Scientist: This site mixes oily side chains with charged ones, across helices and loops. A binder has to cover the oily parts without stranding a charge away from water or a partner. The target is a hemerythrin-like domain-containing protein from Cyclobacteriaceae.

Target sequence: MDVFEILTELDRREEQIEIKLKKIIEANLNPFPGDRIHKAKLLLKLIYEFKKHIQADEFILAGMKLRDLEIEGLMILPESK

Starting minibinder: SSAGLSRRERIELYKSFLEELYTAVSQKIEELKRDYPEFAGDPAYRALMREYYDNLEWSGEKIRALEELLQ

Predicted complex (target, then binder):
């Protein structure tokens, strides 16, 4: 199984999400953007879980997390870009 | 990316990953049906099978979408 490209893309997206999450929290917006913060944390959790399943050689569980990521809006390879 | 892979190559690699996933999930479903027929009515078993079938539907749909990009 060649997951290197997927892991590389997820590392890039993880960094982008972390930067955006930090900026949203630091902006101290009113009303508090709880939904945006929750979504960012959920995406980070799903990325982490995907990596853990890959590390544990749990291919099917990793694939289920990949679907969860897409449902939440994180597409590994945008079809139209 | 600066990794030296073209967009087409990245699409083909992702499609290949999804094809492997589709096959693995299909095989797991058949294995469970063969080895544990007595659990067919069990709620936890049925929930797991629904998750597997949902993954097949998603991965199959994704594979077809990537094929269209390669045409």
């Amino acid at each position: 199984m060649d997951v290197f490209e997927i892991l590389t893309e997820l590392d890039r997206r993880e960094e982008q999400i972390e930067i955006k999450l930090k900026k949203i929290i630091e902006a101290n917006l009113n009303p508090f953007p709880g939904d945006r913060i929750h979504k960012a944390k959920l995406l980070l959790k799903l990325i982490y879980e995907f990596k853990k399943h890959i590390q544990a050689d749990e291919f099917i569980l990793a694939g289920m997390k990949l679907r969860d990521l897409e449902i939440e809006g994180l597409m590994i390879l945008p079809e139209s870009k | 990316s600066s990794a030296g892979l073209s967009r087409r190559e990245r699409i083909e690699l992702y499609k290949s990953f999804l094809e492997e996933l589709y096959t693995a999930v299909s095989q797991k479903i058949e294995e469970l049906k063969r080895d544990y027929p007595e659990f067919a009515g069990d709620p936890a078993y049925r929930a797991l099978m629904r998750e597997y079938y949902d993954n097949l539907e998603w991965s199959g749909e994704k594979i077809r979408a990537l094929e269209e990009l390669l045409q």

Colleague: The structures and binding effects we discuss are a prediction model's presumably reasonable guesses, and none is measured.

Scientist: The first step is Y14K, in the binder's first helix. What does that swap do?

Colleague: The tyrosine lies against target I6, L66, I76 and L77. With lysine, the design ranks about the same, so the starting design remains the current lead. Lysine keeps target L77, forms salt bridges with E70 and E79, and hydrogen-bonds to the I76 backbone, while binder W58 loses its hydrogen bond to E70. The new polar contacts may offset the lost packing.

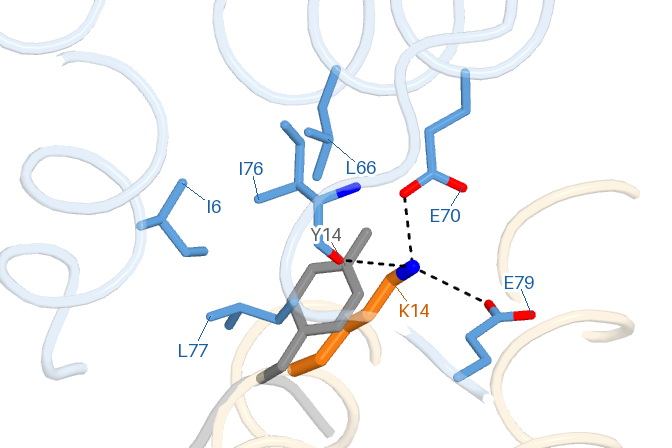
Y14K near target I6, L66, E70, I76, L77 and E79, with the old side chain gray, the new one orange and target residues blue. Each close-up shows one of several predicted models, with close polar atoms joined by dashes; the text goes by what most predictions agree on, which may be fewer bonds.

Scientist: What about S1D, at the binder's tip?

Colleague: The serine only grazes target R12. Computed binding holds level. Aspartate finds no lasting partner, perhaps because this loop is too mobile to hold a salt bridge.

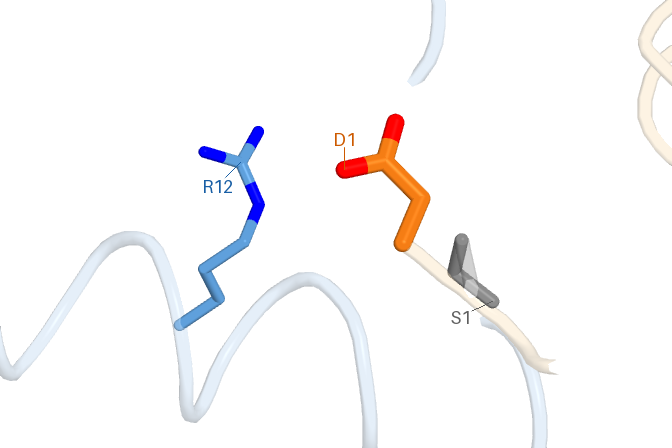
S1D beside target R12.

Scientist: And A65E, in the second helix?

Colleague: The alanine has no regular contact with the target, and the ranking is essentially unchanged. Glutamate makes none either, though binder F17 loses touch with target M1.

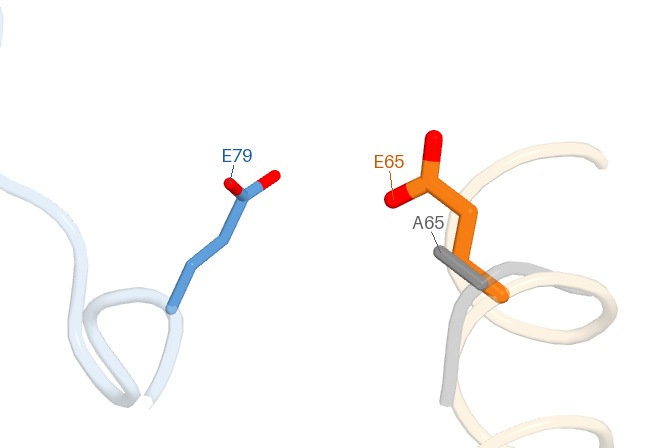
A65E with target E79.

Scientist: Binder N55 hydrogen-bonds to the backbone of target G63. How does N55A fare?

Colleague: It ranks alongside the current lead. Alanine gives up that bond and touches target M64, while binder F17 and E51 lose target M1 and M64, respectively. The hydrogen bond seems dispensable.

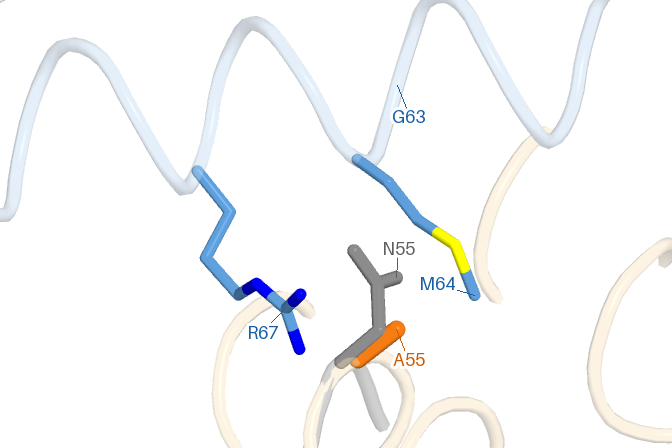
N55A near target G63, M64 and R67.

Scientist: What happens with L69I?

Colleague: This second-helix leucine just brushes target E79. Predicted binding stays about where it was. Isoleucine brushes the same residue, so the change in branching probably goes unfelt.

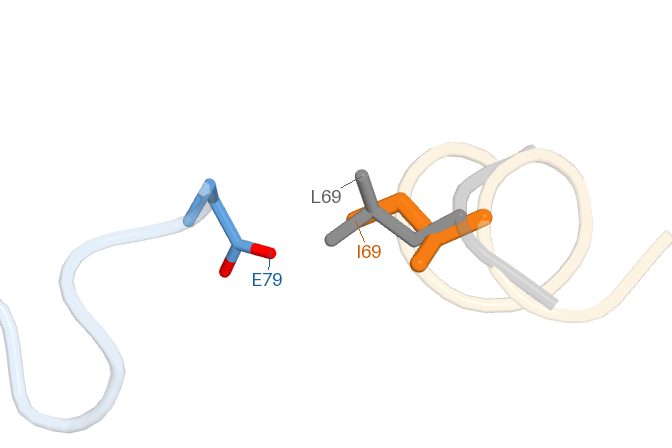
L69I beside target E79.

Scientist: Binder L21, in the first helix, rests on target F59 and G63. What does L21V do?

Colleague: It ranks far worse, and the binder can no longer be placed on the target with confidence. Glycine has no side chain, so G63 plausibly leaves a hollow that leucine fills and the shorter valine cannot. Valine is also less comfortable in a helix.

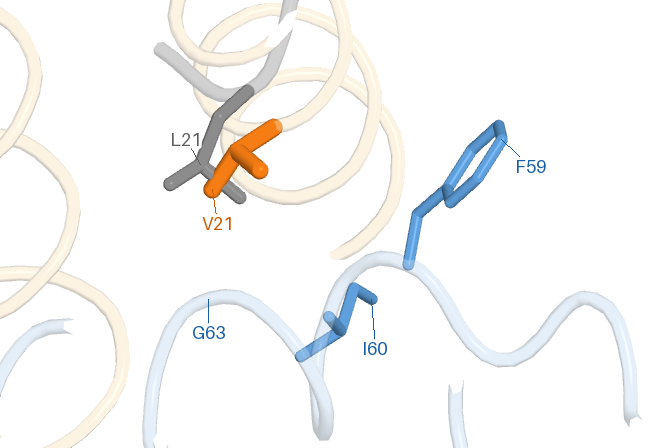
L21V near target F59, I60 and G63.

Scientist: How about V25Y/K28Y/E51S together?

Colleague: Binder V25 and K28, in the first helix, both touch target I60, and binder E51, in the second, touches target M64. Computed binding goes down. Both tyrosines still meet I60, and Y25 hydrogen-bonds to the backbones of I60 and M64, but the serine hardly reaches M64. Extra hydrogen bonds evidently guarantee nothing, although no single swap can take the blame.

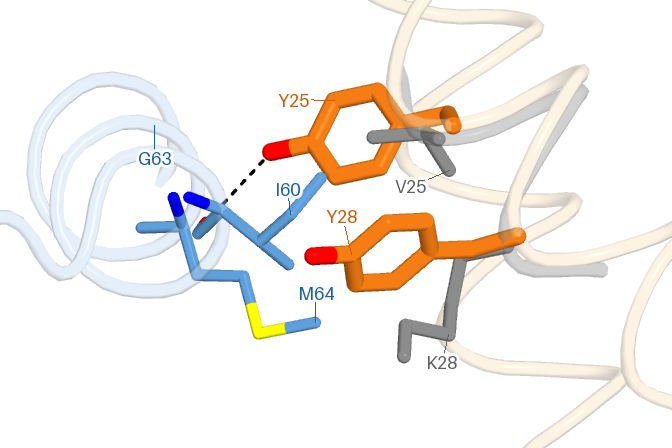
V25Y/K28Y near target I60, G63 and M64.

Scientist: Back at the asparagine bonded to target G63, what does N55H give?

Colleague: It is expected to be a weaker binder. Histidine keeps the backbone bond and lies against target G63, M64 and R67, while binder E51 loses M64. A rigid, polar ring may sit awkwardly here, but the contacts alone don't explain the drop.

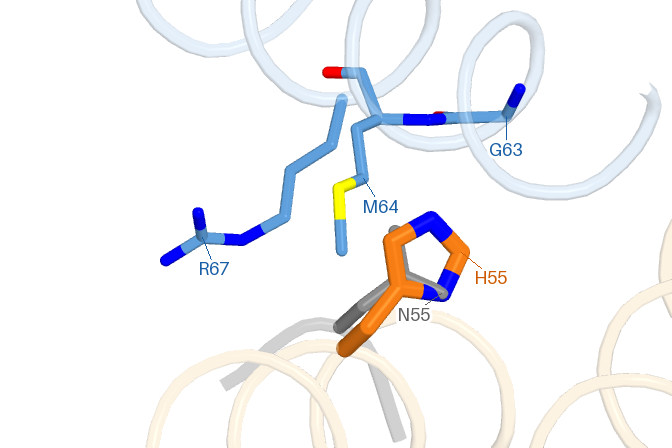
N55H with target G63, M64 and R67.

Scientist: And N55L, replacing that same asparagine?

Colleague: This swap is predicted to stabilize the complex, and the design becomes the current lead. Leucine gives up the hydrogen bond and settles against target M64 and R67, with binder E51 again losing M64. It probably suits the methionine and the arginine's hydrocarbon stem, offering more oily surface than alanine without the polarity of histidine.

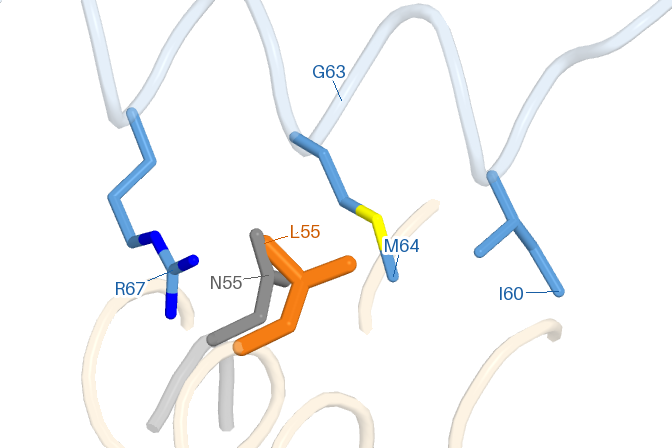
N55L among target I60, G63, M64 and R67.

Scientist: With N55L carried forward, what does E20L do?

Colleague: The first-helix glutamate leans on target M1 and F59. The ranking hardly moves. Leucine retains only F59, and binder F17 trades its contact with target M1 for a backbone hydrogen bond to D2. Extra oiliness seems to offer little here.

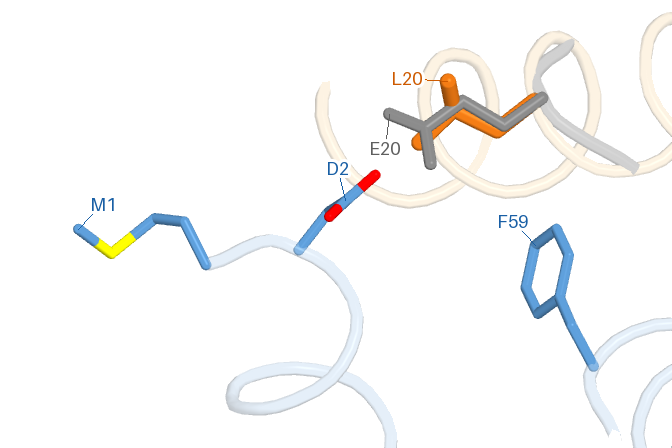
E20L near target M1, D2 and F59.

Scientist: What about L21K, at the leucine lying over target F59 and G63?

Colleague: Computed binding goes down sharply, and no reliable bound arrangement emerges. Lysine would presumably bury a charge on a nonpolar patch. Taken with valine, it suggests that both shape and oiliness matter here.

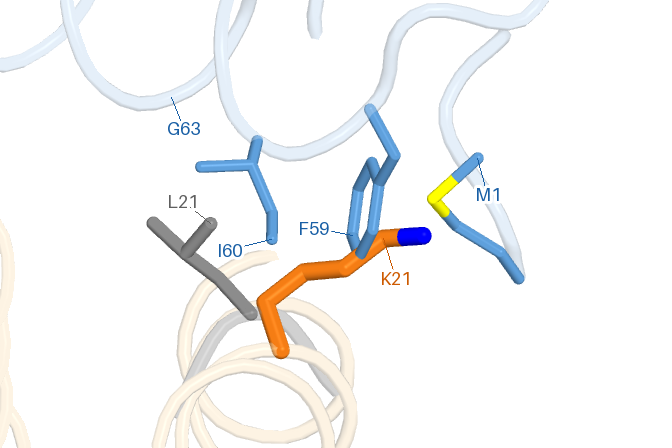
L21K laid onto the earlier design's pose, near target M1, F59, I60 and G63.

Scientist: Binder W58, in the second helix, covers target L66, R67 and E70 and hydrogen-bonds to E70. How does W58M fare?

Colleague: It is predicted to destabilize the complex greatly. Methionine holds only R67. Binder Y14, F17 and A24 lose target I6, V3 and F59, respectively, though new contacts appear at target L77 and P78. The broad ring may brace the seating of both helices.

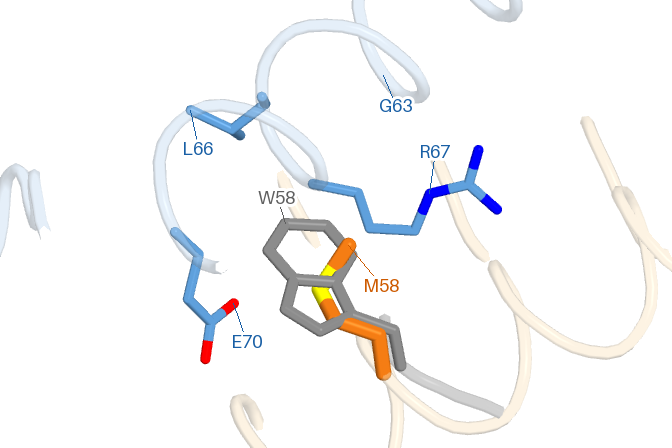
W58M with target G63, L66, R67 and E70.

Scientist: The next step is S2P/Y14K/Y52L. What changes?

Colleague: Binder S2 sits in a loop without a regular partner, and Y14 lies on target I6, L66, I76 and L77. Binder Y52, in the second helix, meets target I60 and M64. The combination ranks better, and all three swaps join the current lead.

Proline stays unengaged, leucine only skims I60 and M64, and lysine bonds to target E70 and the I76 backbone. Binder I11 loses target L77, while target E70 loses its hydrogen bond from binder W58 and its packing with binder K62. These contacts don't explain the gain. Y14K alone was neutral in the starting design, so the credit stays with the set.

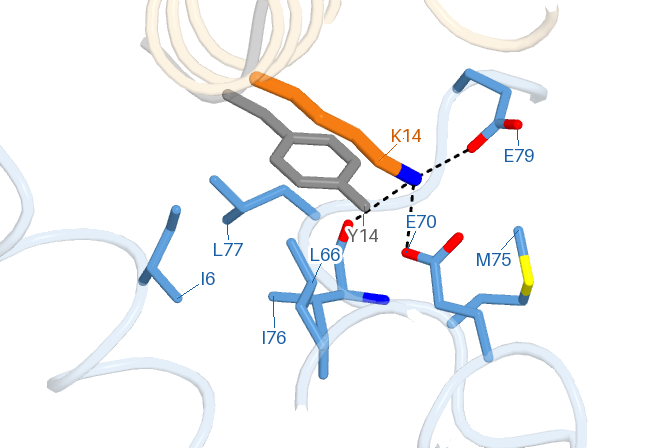
Y14K amid target I6, L66, E70, I76 and L77.

Scientist: That lysine now holds target E70 and the I76 backbone. What does K14T do?

Colleague: Predicted binding is much the same, so lysine stays. Threonine touches target P78 instead. Binder W58 regains its bond to target E70 and reaches L77, and binder R10 replaces L5 against target E5. Binder F17 loses target F50, and binder E51 loses a salt bridge to target R67. The gains and losses may cancel.

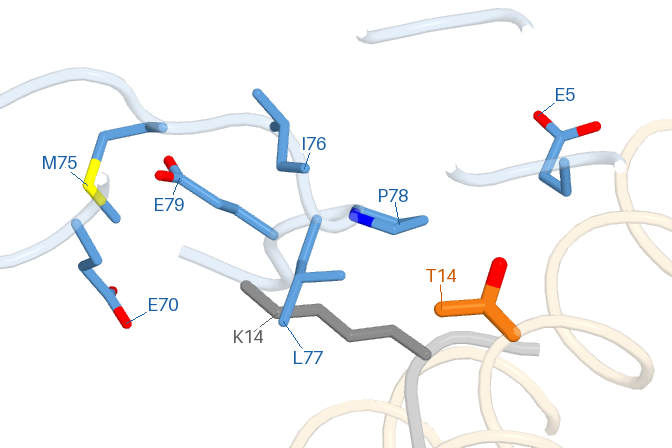
K14T near target E5, E70, I76 and P78.

Scientist: And L66A, in the binder's second helix?

Colleague: That leucine has no consistent contact with the target. Computed binding goes up, and the swap enters the current lead. Alanine meets target L77, so the smaller side chain may let the target's loop settle closer. Binder R10 gains target E5, and binder K14 leaves target E70 and gains E5 and I6. Binder L5 and A24 let go of target E5 and I60, respectively.

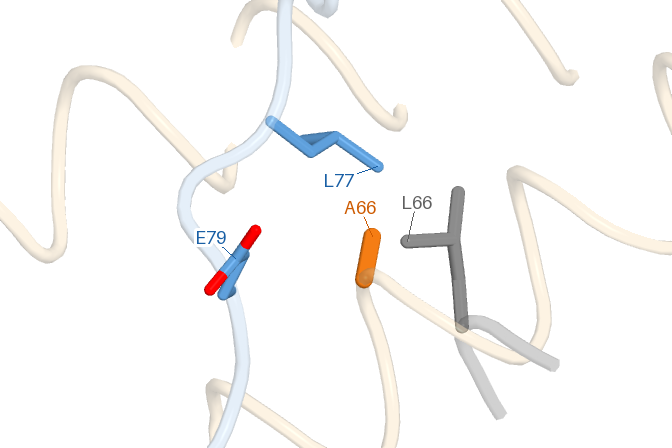
Binder L66A beside target L77 and E79.

Scientist: Binder L69 now rests against target P78 and S80. What comes of L69W?

Colleague: The variant is expected to be a much weaker binder. Tryptophan keeps no lasting contact, and binder K14 no longer nestles against target E9. The ring is probably too bulky beside this loop, whereas the leucine-sized isoleucine was tolerated in the starting design.

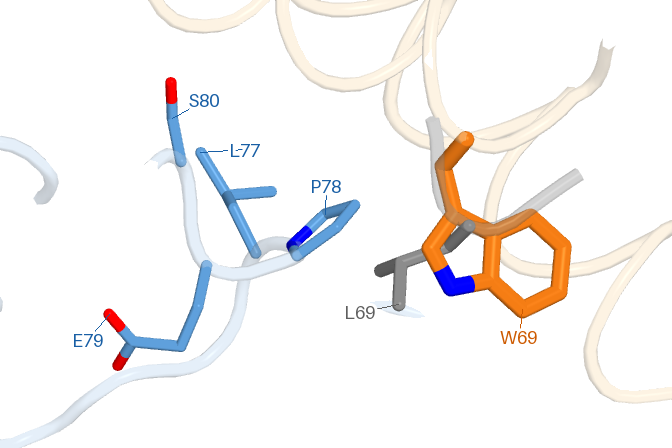
L69W near target L77, P78, E79 and S80.

Scientist: How does K14R compare with the current lead?

Colleague: Here the lysine lies along target E5, I6, E9, I76 and L77, with a salt bridge to E9 and a hydrogen bond to the I76 backbone. Arginine ranks far worse. It pairs with target E70 and touches M75 and L77. Binder L13 gains target I6 and L77, but binder R10 and L55 lose packing against target E5 and G63, and binder W58 loses its E70 bond.

Tyrosine and threonine each matched lysine in earlier designs, so the position isn't always selective. In this lead, the larger head of arginine may not fit the slot that lysine occupies.

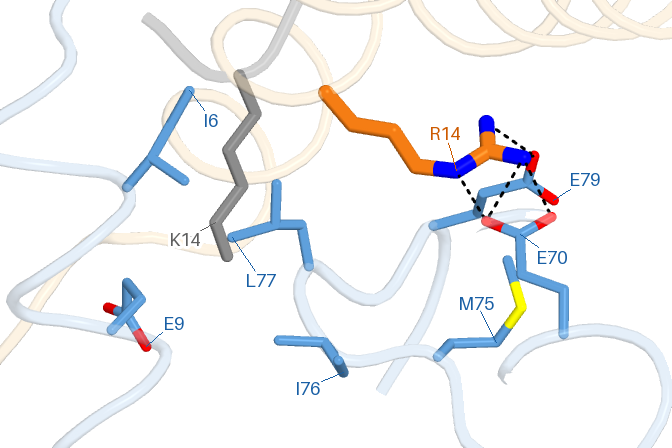
K14R among target I6, E9, E70, M75, I76 and L77.

Scientist: What about L5A, in the binder's opening loop?

Colleague: By now that leucine scarcely reaches target E5. The swap leaves computed binding about level and isn't kept. Alanine has no dependable partner, and binder A24 regains target I60. This loop appears to contribute little.

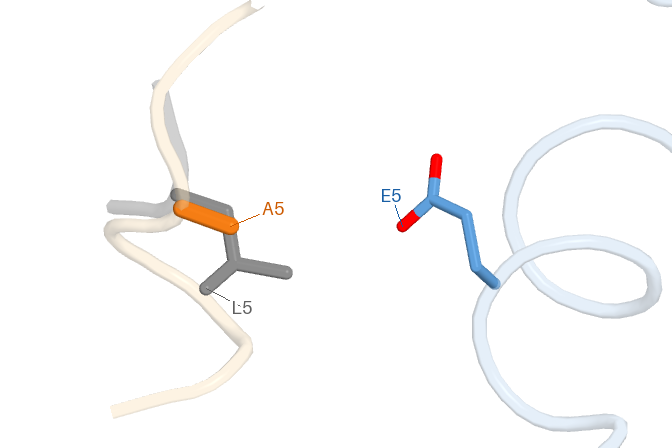
L5A with target E5.

Scientist: And the combination R10K/K62Q/A65L?

Colleague: Binder R10, in the first helix, forms a salt bridge with target E5. In the second, K62 bridges to target E70 and touches L77, which binder A65 also grazes. Together the swaps are predicted to destabilize the complex severely.

Both bridges disappear. The new lysine only brushes target L77 and P78, glutamine hardly meets E70, and leucine finds no partner. Binder K14 shifts from target E5, I6 and E9 to E70, and binder A24 regains target I60. Losing the charge pairs is a plausible cause, but the swaps aren't tested separately.

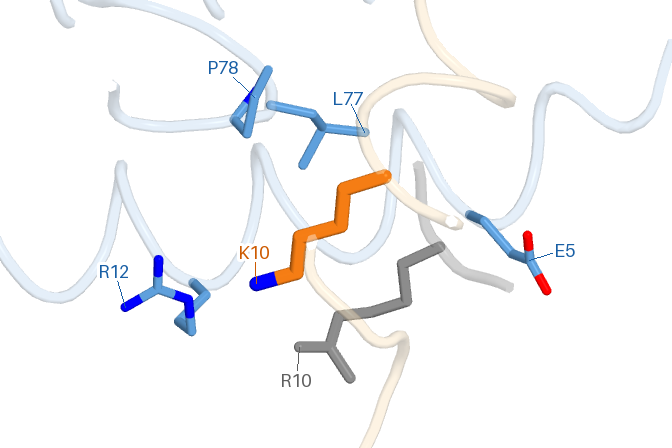
R10K near target E5, R12, L77 and P78.

Scientist: Which design comes out best overall?

Colleague: The one carrying S2P/Y14K/Y52L/N55L/L66A. It ranks far better than the start, and its interface is predicted with confidence.

Final sequence: SPAGLSRRERIELKKSFLEELYTAVSQKIEELKRDYPEFAGDPAYRALMRELYDLLEWSGEKIRAAEELLQ

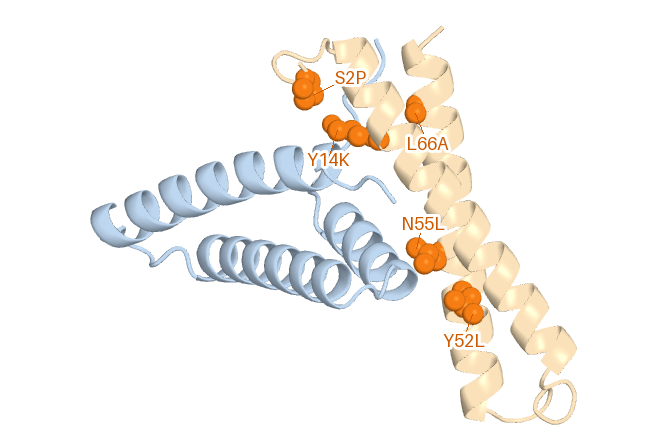
The whole final complex, with the target pale blue, the binder pale orange and side chains that differ from the start as orange spheres.

Scientist: So what does this target want from a binder?

Colleague: The predictions favor a closely fitted nonpolar core. That means leucine at binder position 21 over target F59 and G63, leucine at 55 against target M64 and R67, and tryptophan at 58 across target L66, R67 and E70. Binder F17 also spans a broad oily patch, including target V3, I6 and F59, though no swap tests it. Beside the target's L77 to S80 loop, they favor alanine at binder position 66 and a leucine-sized residue at 69.

Around that core, the favored design pairs positive charges with the target's glutamates: binder R10 with E5, K14 with E9 and K62 with E70. The evidence for R10 and K62 comes from a combined step, and the preference at 14 seems to depend on the surrounding design.

The predictions argue against valine or a buried charge at binder position 21, histidine at 55, trading the ring at 58 for methionine, a bulky ring at 69, and assuming that arginine can stand in for lysine at 14.